# Substitutions in a minibinder against a bacterial DUF2958 domain-containing protein

The target is a bacterial DUF2958 domain-containing protein.

Target sequence: MELMTREITHKAQEQYSLGSDMDNQFIVAKFFDPCGTWTWYLMNQDPDDSDYLWGIVNGNEIEVGSFSLSDLQNYKGSLGIGIERDLYFMPIKATELWNKLLRGEYI

Starting binder sequence: QRPLDQPESKAIHDALKADPELLARYKALIAAGDDDGQRAIQRDIFAGHGYNPDDYEFKPSPLERIAR

All structures and effects on binding described here are computed predictions, not measurements.

## K59S

K59S ranks about level with the starting design, which remains the baseline. In a binder loop, Lys59 forms salt bridges with target Glu61 and Glu63, whereas serine only grazes Glu63. Other contacts also rearrange, but the charge pairs appear dispensable.

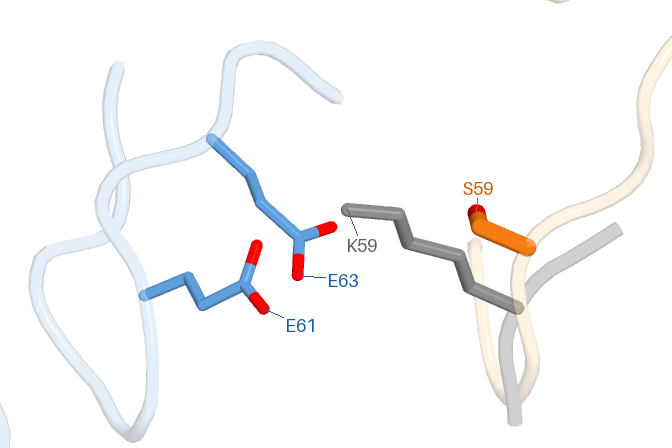
K59S beside target Glu61 and Glu63, with the old side chain in gray, the new one in orange and target residues in blue. Only one of the repeated predictions is pictured each time, with dashes for its possible hydrogen bonds; the text counts only contacts that most of the models share.

## H13R and K59S

Combining H13R with K59S leaves predicted binding essentially unchanged. His13, in binder helix 1, hydrogen-bonds to target Asp49 and rests against Tyr52. Arginine keeps the ring contact and pairs with target Asp49 and Asp51. However, the pose shifts, binder Lys17 loses its salt bridge to Asp49, and binder Ser59 has no stable partner, which may offset the gain.

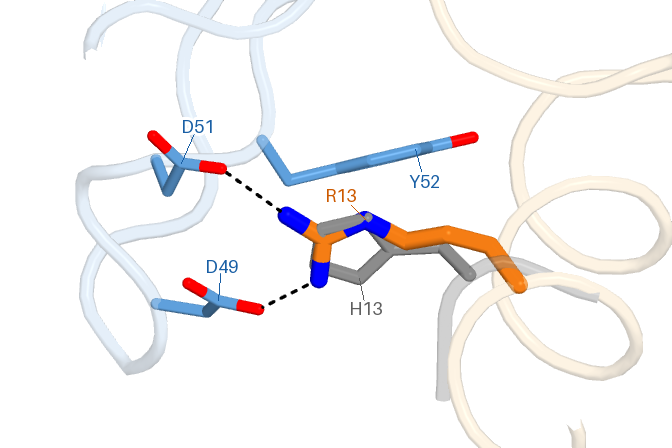
H13R with target Asp49, Asp51 and Tyr52.

## K10S and I66W

The K10S/I66W mutant is predicted to impair binding severely. In the baseline, Lys10 of binder helix 1 bridges target Asp46 and Asp49, while Ile66 of binder helix 4 sits among target Asp33, Trp38, Trp40 and Tyr75. The mutant cannot be placed reliably. Lost charge, crowding by the indole, or both could be responsible.

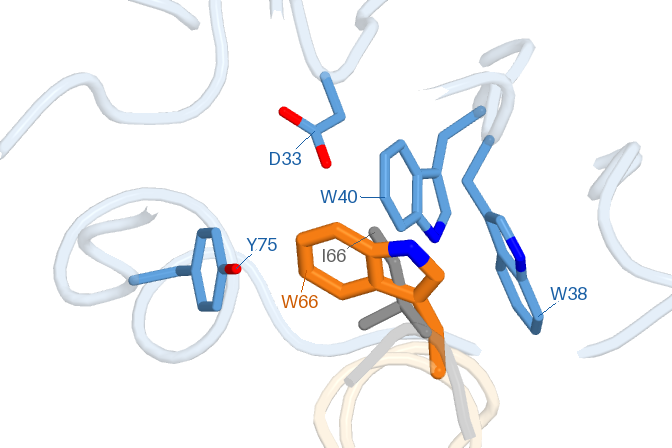
I66W with target Asp33, Trp38, Trp40 and Tyr75.

## Q6F and H13K

With Q6F and H13K, the modelled interface deteriorates sharply. Gln6, in binder helix 1, lies against target Tyr16, Gly19, Tyr52 and Trp54 and hydrogen-bonds to Asn44. Phenylalanine cannot supply that bond, and lysine removes the histidine ring that meets target Tyr52. No dependable pose emerges, and the two effects cannot be separated.

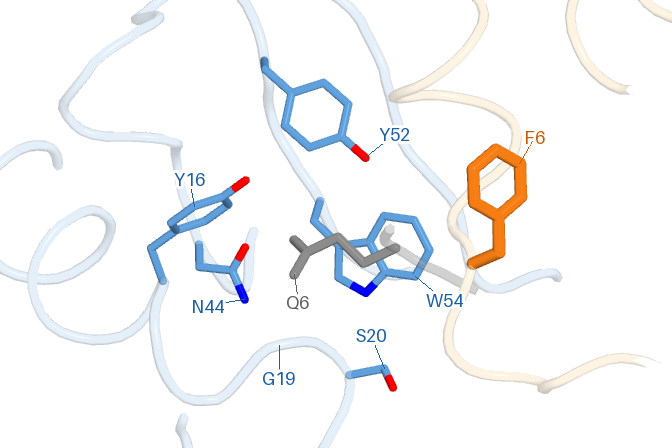
Q6F laid onto the baseline pose, near target Tyr16, Asn44, Tyr52 and Trp54.

## I66V

I66V is computed to be neutral. Valine retains the contacts with target Asp33, Trp38, Trp40 and Tyr75, although binder Lys10 loses its salt bridge to target Asp49. A slightly smaller branched side chain seems sufficient for this largely aromatic patch. The baseline keeps isoleucine.

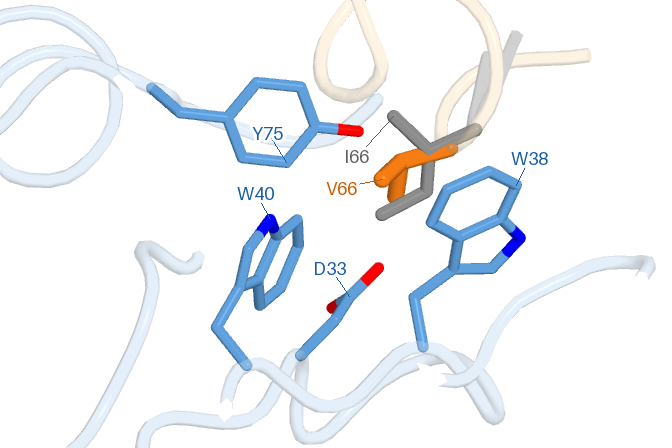
I66V with target Asp33, Trp38, Trp40 and Tyr75.

## S9V and L63W

Together, S9V and L63W rank far below the baseline. Binder Ser9 hydrogen-bonds to target Ser66, and binder Leu63 contacts target Trp40, Asp71, Leu72 and Tyr75. Valine lacks the hydroxyl and tryptophan may be too bulky, but without a trustworthy model of the complex, neither explanation is established.

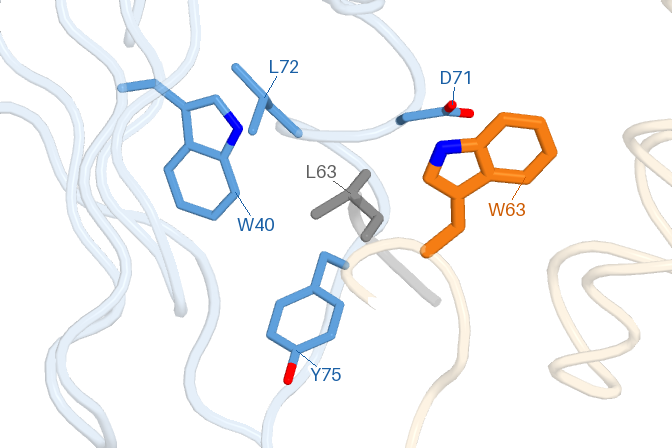
L63W laid onto the baseline pose, near target Trp40, Asp71, Leu72 and Tyr75.

## D14R

D14R is computed to be unfavorable. Asp14 of binder helix 1 lies near target Asp49, so reversing its charge might be expected to relieve repulsion. Yet arginine finds no lasting partner, and binder Ser9 loses its hydrogen bond to target Ser66. That loss may contribute, although it also occurs in neutral mutants.

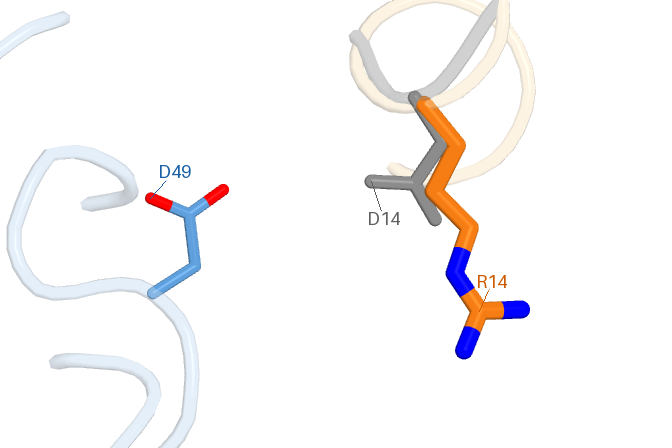
D14R with target Asp49.

## D5H and P62V

With D5H and P62V, the modelled interface deteriorates. The binder's loop residue Asp5 hydrogen-bonds to target Ser20, whereas histidine only brushes Ser20 and Trp54. In binder helix 4, valine keeps proline's contact with target Trp38 but not Val57. Salt bridges and packing are also lost elsewhere, and neither substitution can be blamed alone.

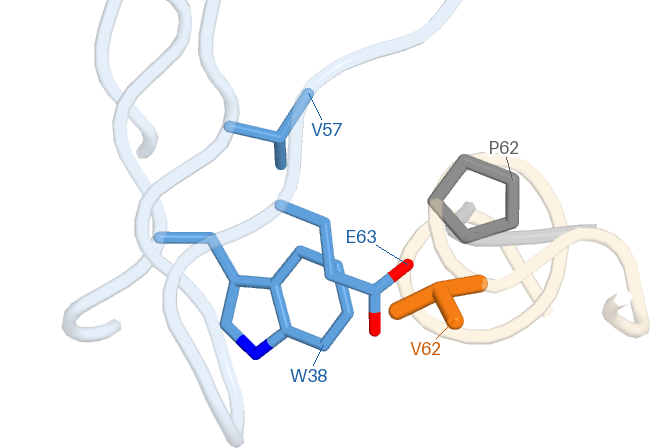
P62V with target Trp38, Val57 and Glu63.

## K10N and H13W

K10N with H13W is predicted to impair binding greatly. Asparagine cannot reproduce the lysine's salt bridges to target Asp46 and Asp49, and tryptophan adds bulk where histidine meets target Asp49 and Tyr52. The binder's placement becomes uncertain, so a poorer match to this acidic patch is only an inference.

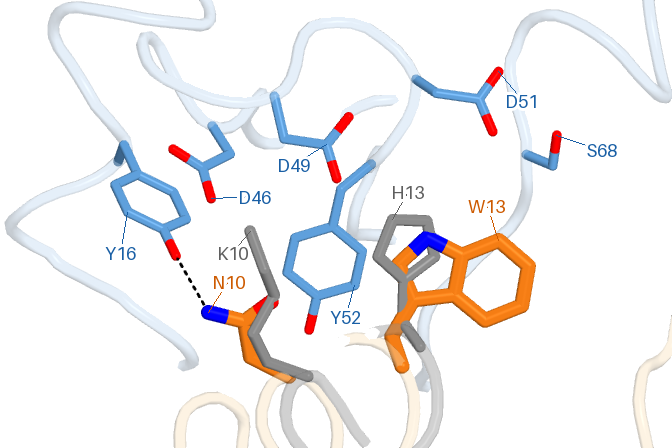
K10N and H13W with target residues including Asp46, Asp49, Asp51 and Tyr52.

## S9P

S9P ranks lower than the baseline and yields no reliable pose. Proline removes the hydroxyl that bonds to target Ser66. It also lacks a backbone amide hydrogen, so it may distort the helix that presents binder Gln6 and Lys10.

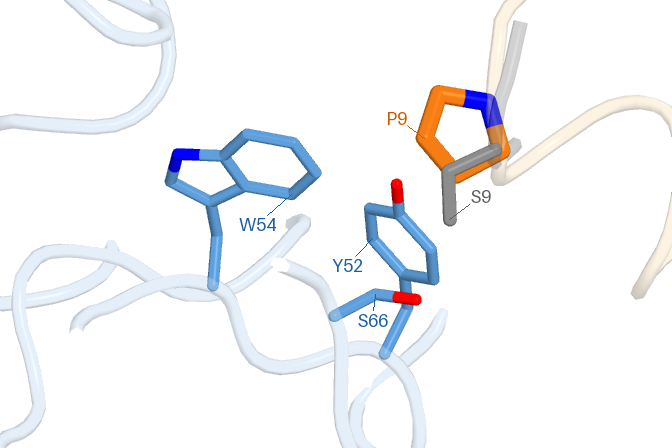
S9P laid onto the baseline pose, near target Tyr52, Trp54 and Ser66.

## P7A

P7A is predicted to improve binding and becomes the baseline. Neither residue at this helix 1 position contacts the target steadily. Binder Gln6 gains a backbone hydrogen bond to target Ser20 as binder Asp5 loses its bond there. Binder Lys10 and Lys59 lose salt bridges to target Asp49 and Glu63, respectively. Alanine may let the helix settle differently, but the contacts do not clearly explain the gain.

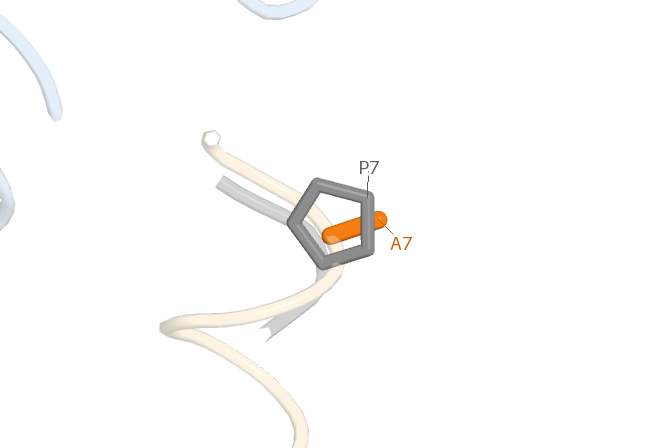
P7A, with no target residue close enough to draw.

## K59S in the Ala7 background

On the new baseline, K59S again makes no appreciable difference to the ranking. A salt bridge to target Glu61 gives way to a serine hydrogen bond with target Glu63, suggesting that this loop position does not need a charge. Lys59 is retained.

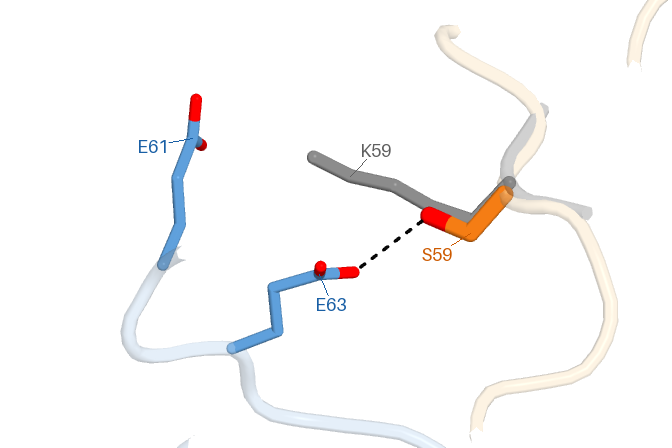
K59S with target Glu61 and Glu63.

## L4P

With L4P, the modelled interface is about as favorable as before. Leucine and proline both merely skim target Trp54 from a binder loop, consistent with a peripheral role. Elsewhere, binder Pro62 gains contact with target Val57, while binder Glu64 approaches the like-charged target Asp71. The baseline keeps leucine.

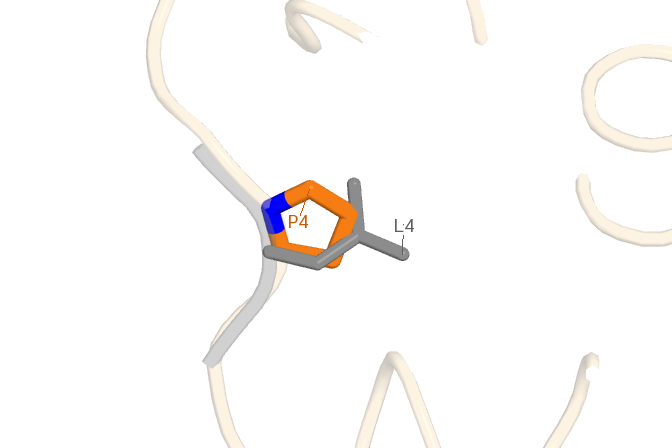
L4P, with no target residue near enough to show.

## P62G and L63M

The P62G/L63M mutant ranks alongside the baseline and is not adopted. Glycine trades proline's packing against target Trp38 for glancing contact with Trp38 and Trp40. Methionine keeps leucine's contacts with target Trp40, Asp71 and Tyr75 and adds Leu72. The two changes may compensate, or each may matter little.

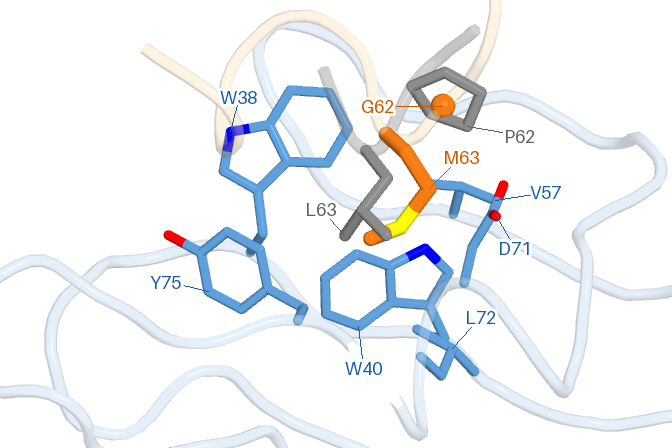
P62G and L63M with target residues including Trp38, Trp40, Leu72 and Tyr75.

## Q6K

Q6K is computed to be strongly unfavorable. In this baseline, binder Gln6 hydrogen-bonds to target Asn44 and the backbone of Tyr16, while its own backbone bonds to target Ser20 and Tyr52. Lysine gives no credible pose. Its charged amine probably fits poorly in a site suited to a neutral amide that can both donate and accept hydrogen bonds.

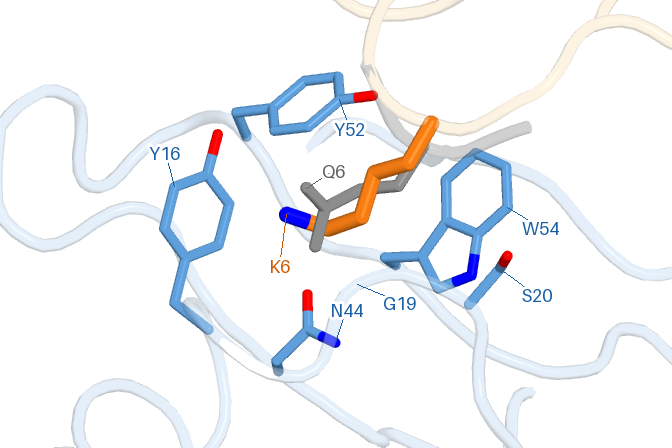
Q6K with target Tyr16, Gly19, Ser20, Asn44, Tyr52 and Trp54.

## D5Q and Q6V

Pairing D5Q with Q6V ranks far lower and leaves the binding mode unresolved. Binder Asp5 has only marginal contact with target Ser20 and Trp54, whereas binder Gln6 is extensively engaged. Short, branched valine lacks glutamine's reach and amide, a plausible cause, though D5Q may contribute.

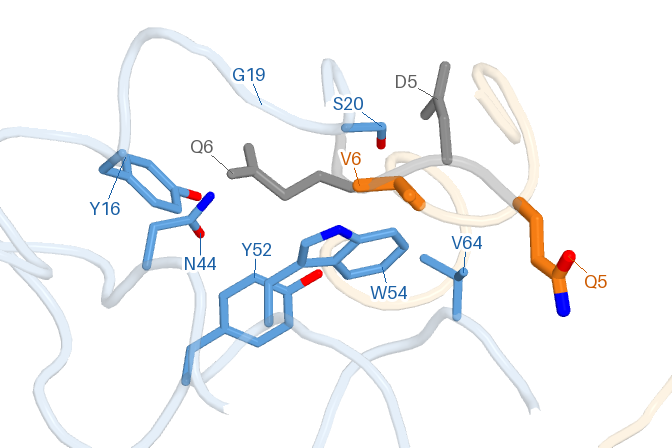
D5Q and Q6V laid onto the baseline pose, near target Tyr16, Ser20, Asn44 and Trp54.

## K10I

With K10I, the modelled interface deteriorates drastically. In the baseline, binder Lys10 forms a salt bridge with target Asp46, rests against target Tyr52 and bonds to that tyrosine through the backbone. The mutant has no well-defined placement. Isoleucine is uncharged and branches close to the backbone, so it probably cannot match either the charge or the reach of lysine at this acidic patch.

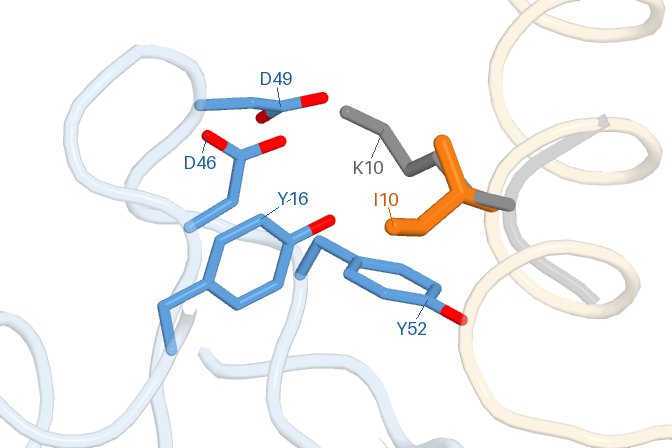
K10I laid onto the baseline pose, near target Tyr16, Asp46, Asp49 and Tyr52.

## D5N and Q6M

D5N with Q6M is predicted to impair binding. Binder Asn5 remains peripheral. Methionine lies against target Tyr16, Gly19, Tyr52 and Trp54 and preserves the bonds made by its own backbone, but loses the side-chain bonds to target Asn44 and Tyr16. A neutral, unbranched chain may thus preserve the pose without fully replacing the amide, although Q6M is not tested alone.

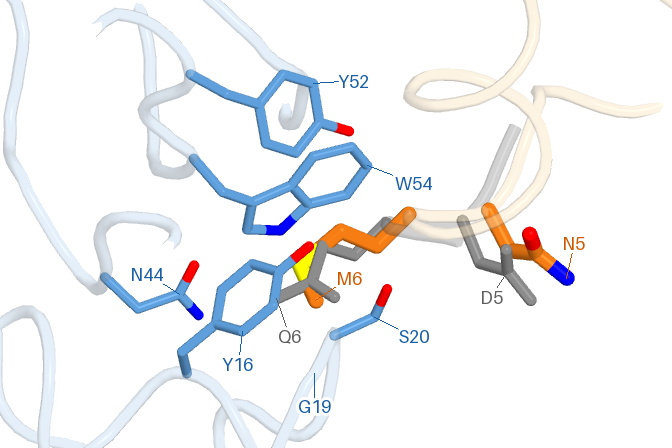
D5N and Q6M with target Tyr16, Gly19, Ser20, Asn44, Tyr52 and Trp54.

## I12L and P62F

With I12L and P62F, the modelled interface improves, and the mutant becomes the baseline. Position 12, in binder helix 1, has no lasting target contact before or after. Binder Pro62 rests only against target Trp38, whereas phenylalanine also reaches Trp40, Phe67, Asp71 and Leu72. Meanwhile, binder Leu63 gives up its contacts with target Trp40 and Tyr75, and binder Glu57 nears the like-charged target Glu61. Burial of the phenyl ring in this largely hydrophobic patch is a plausible source of the gain, but neither substitution is tested alone.

## Final design

The best design carries P7A, I12L and P62F. It ranks far above the starting binder, and its interface is predicted with confidence.

Final binder sequence: QRPLDQAESKALHDALKADPELLARYKALIAAGDDDGQRAIQRDIFAGHGYNPDDYEFKPSFLERIAR

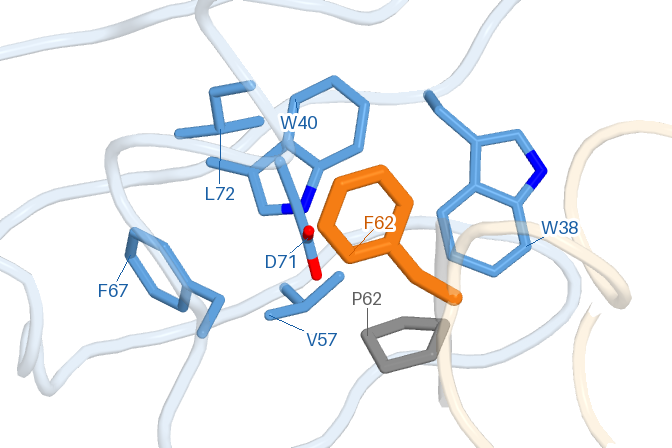
P62F with target Trp38, Trp40, Val57, Phe67, Asp71 and Leu72.



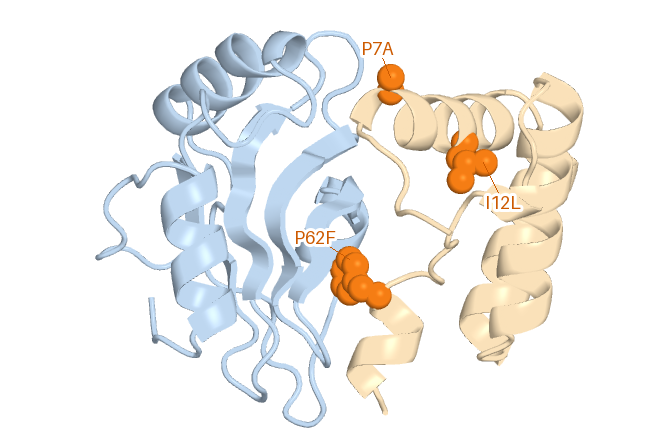
The whole final complex, with the target in pale blue, the binder in pale orange and the side chains that differ from the start as orange spheres.

## What the predictions favor

The predictions favor a binder that engages two patches. In binder helix 1, position 6 is best served by glutamine, whose amide bonds to target Asn44 and Tyr16, and position 10 by lysine, which pairs with target Asp46. Binder Ser9 and His13 add polar contacts around target Tyr52. Alanine is preferred to proline at position 7.

Binder helix 4 covers the hydrophobic patch around target Trp38 and Trp40. The favored design has phenylalanine at position 62, together with leucine at 12, and moderately sized nonpolar side chains at 63 and 66. Binder loop positions 4 and 59 tolerate the substitutions tried.

The predictions argue against replacing binder Gln6 or Lys10, and against proline at position 9 or arginine at 14. Tryptophan at binder positions 13, 63 and 66 also looks risky, although each appears only alongside a second substitution.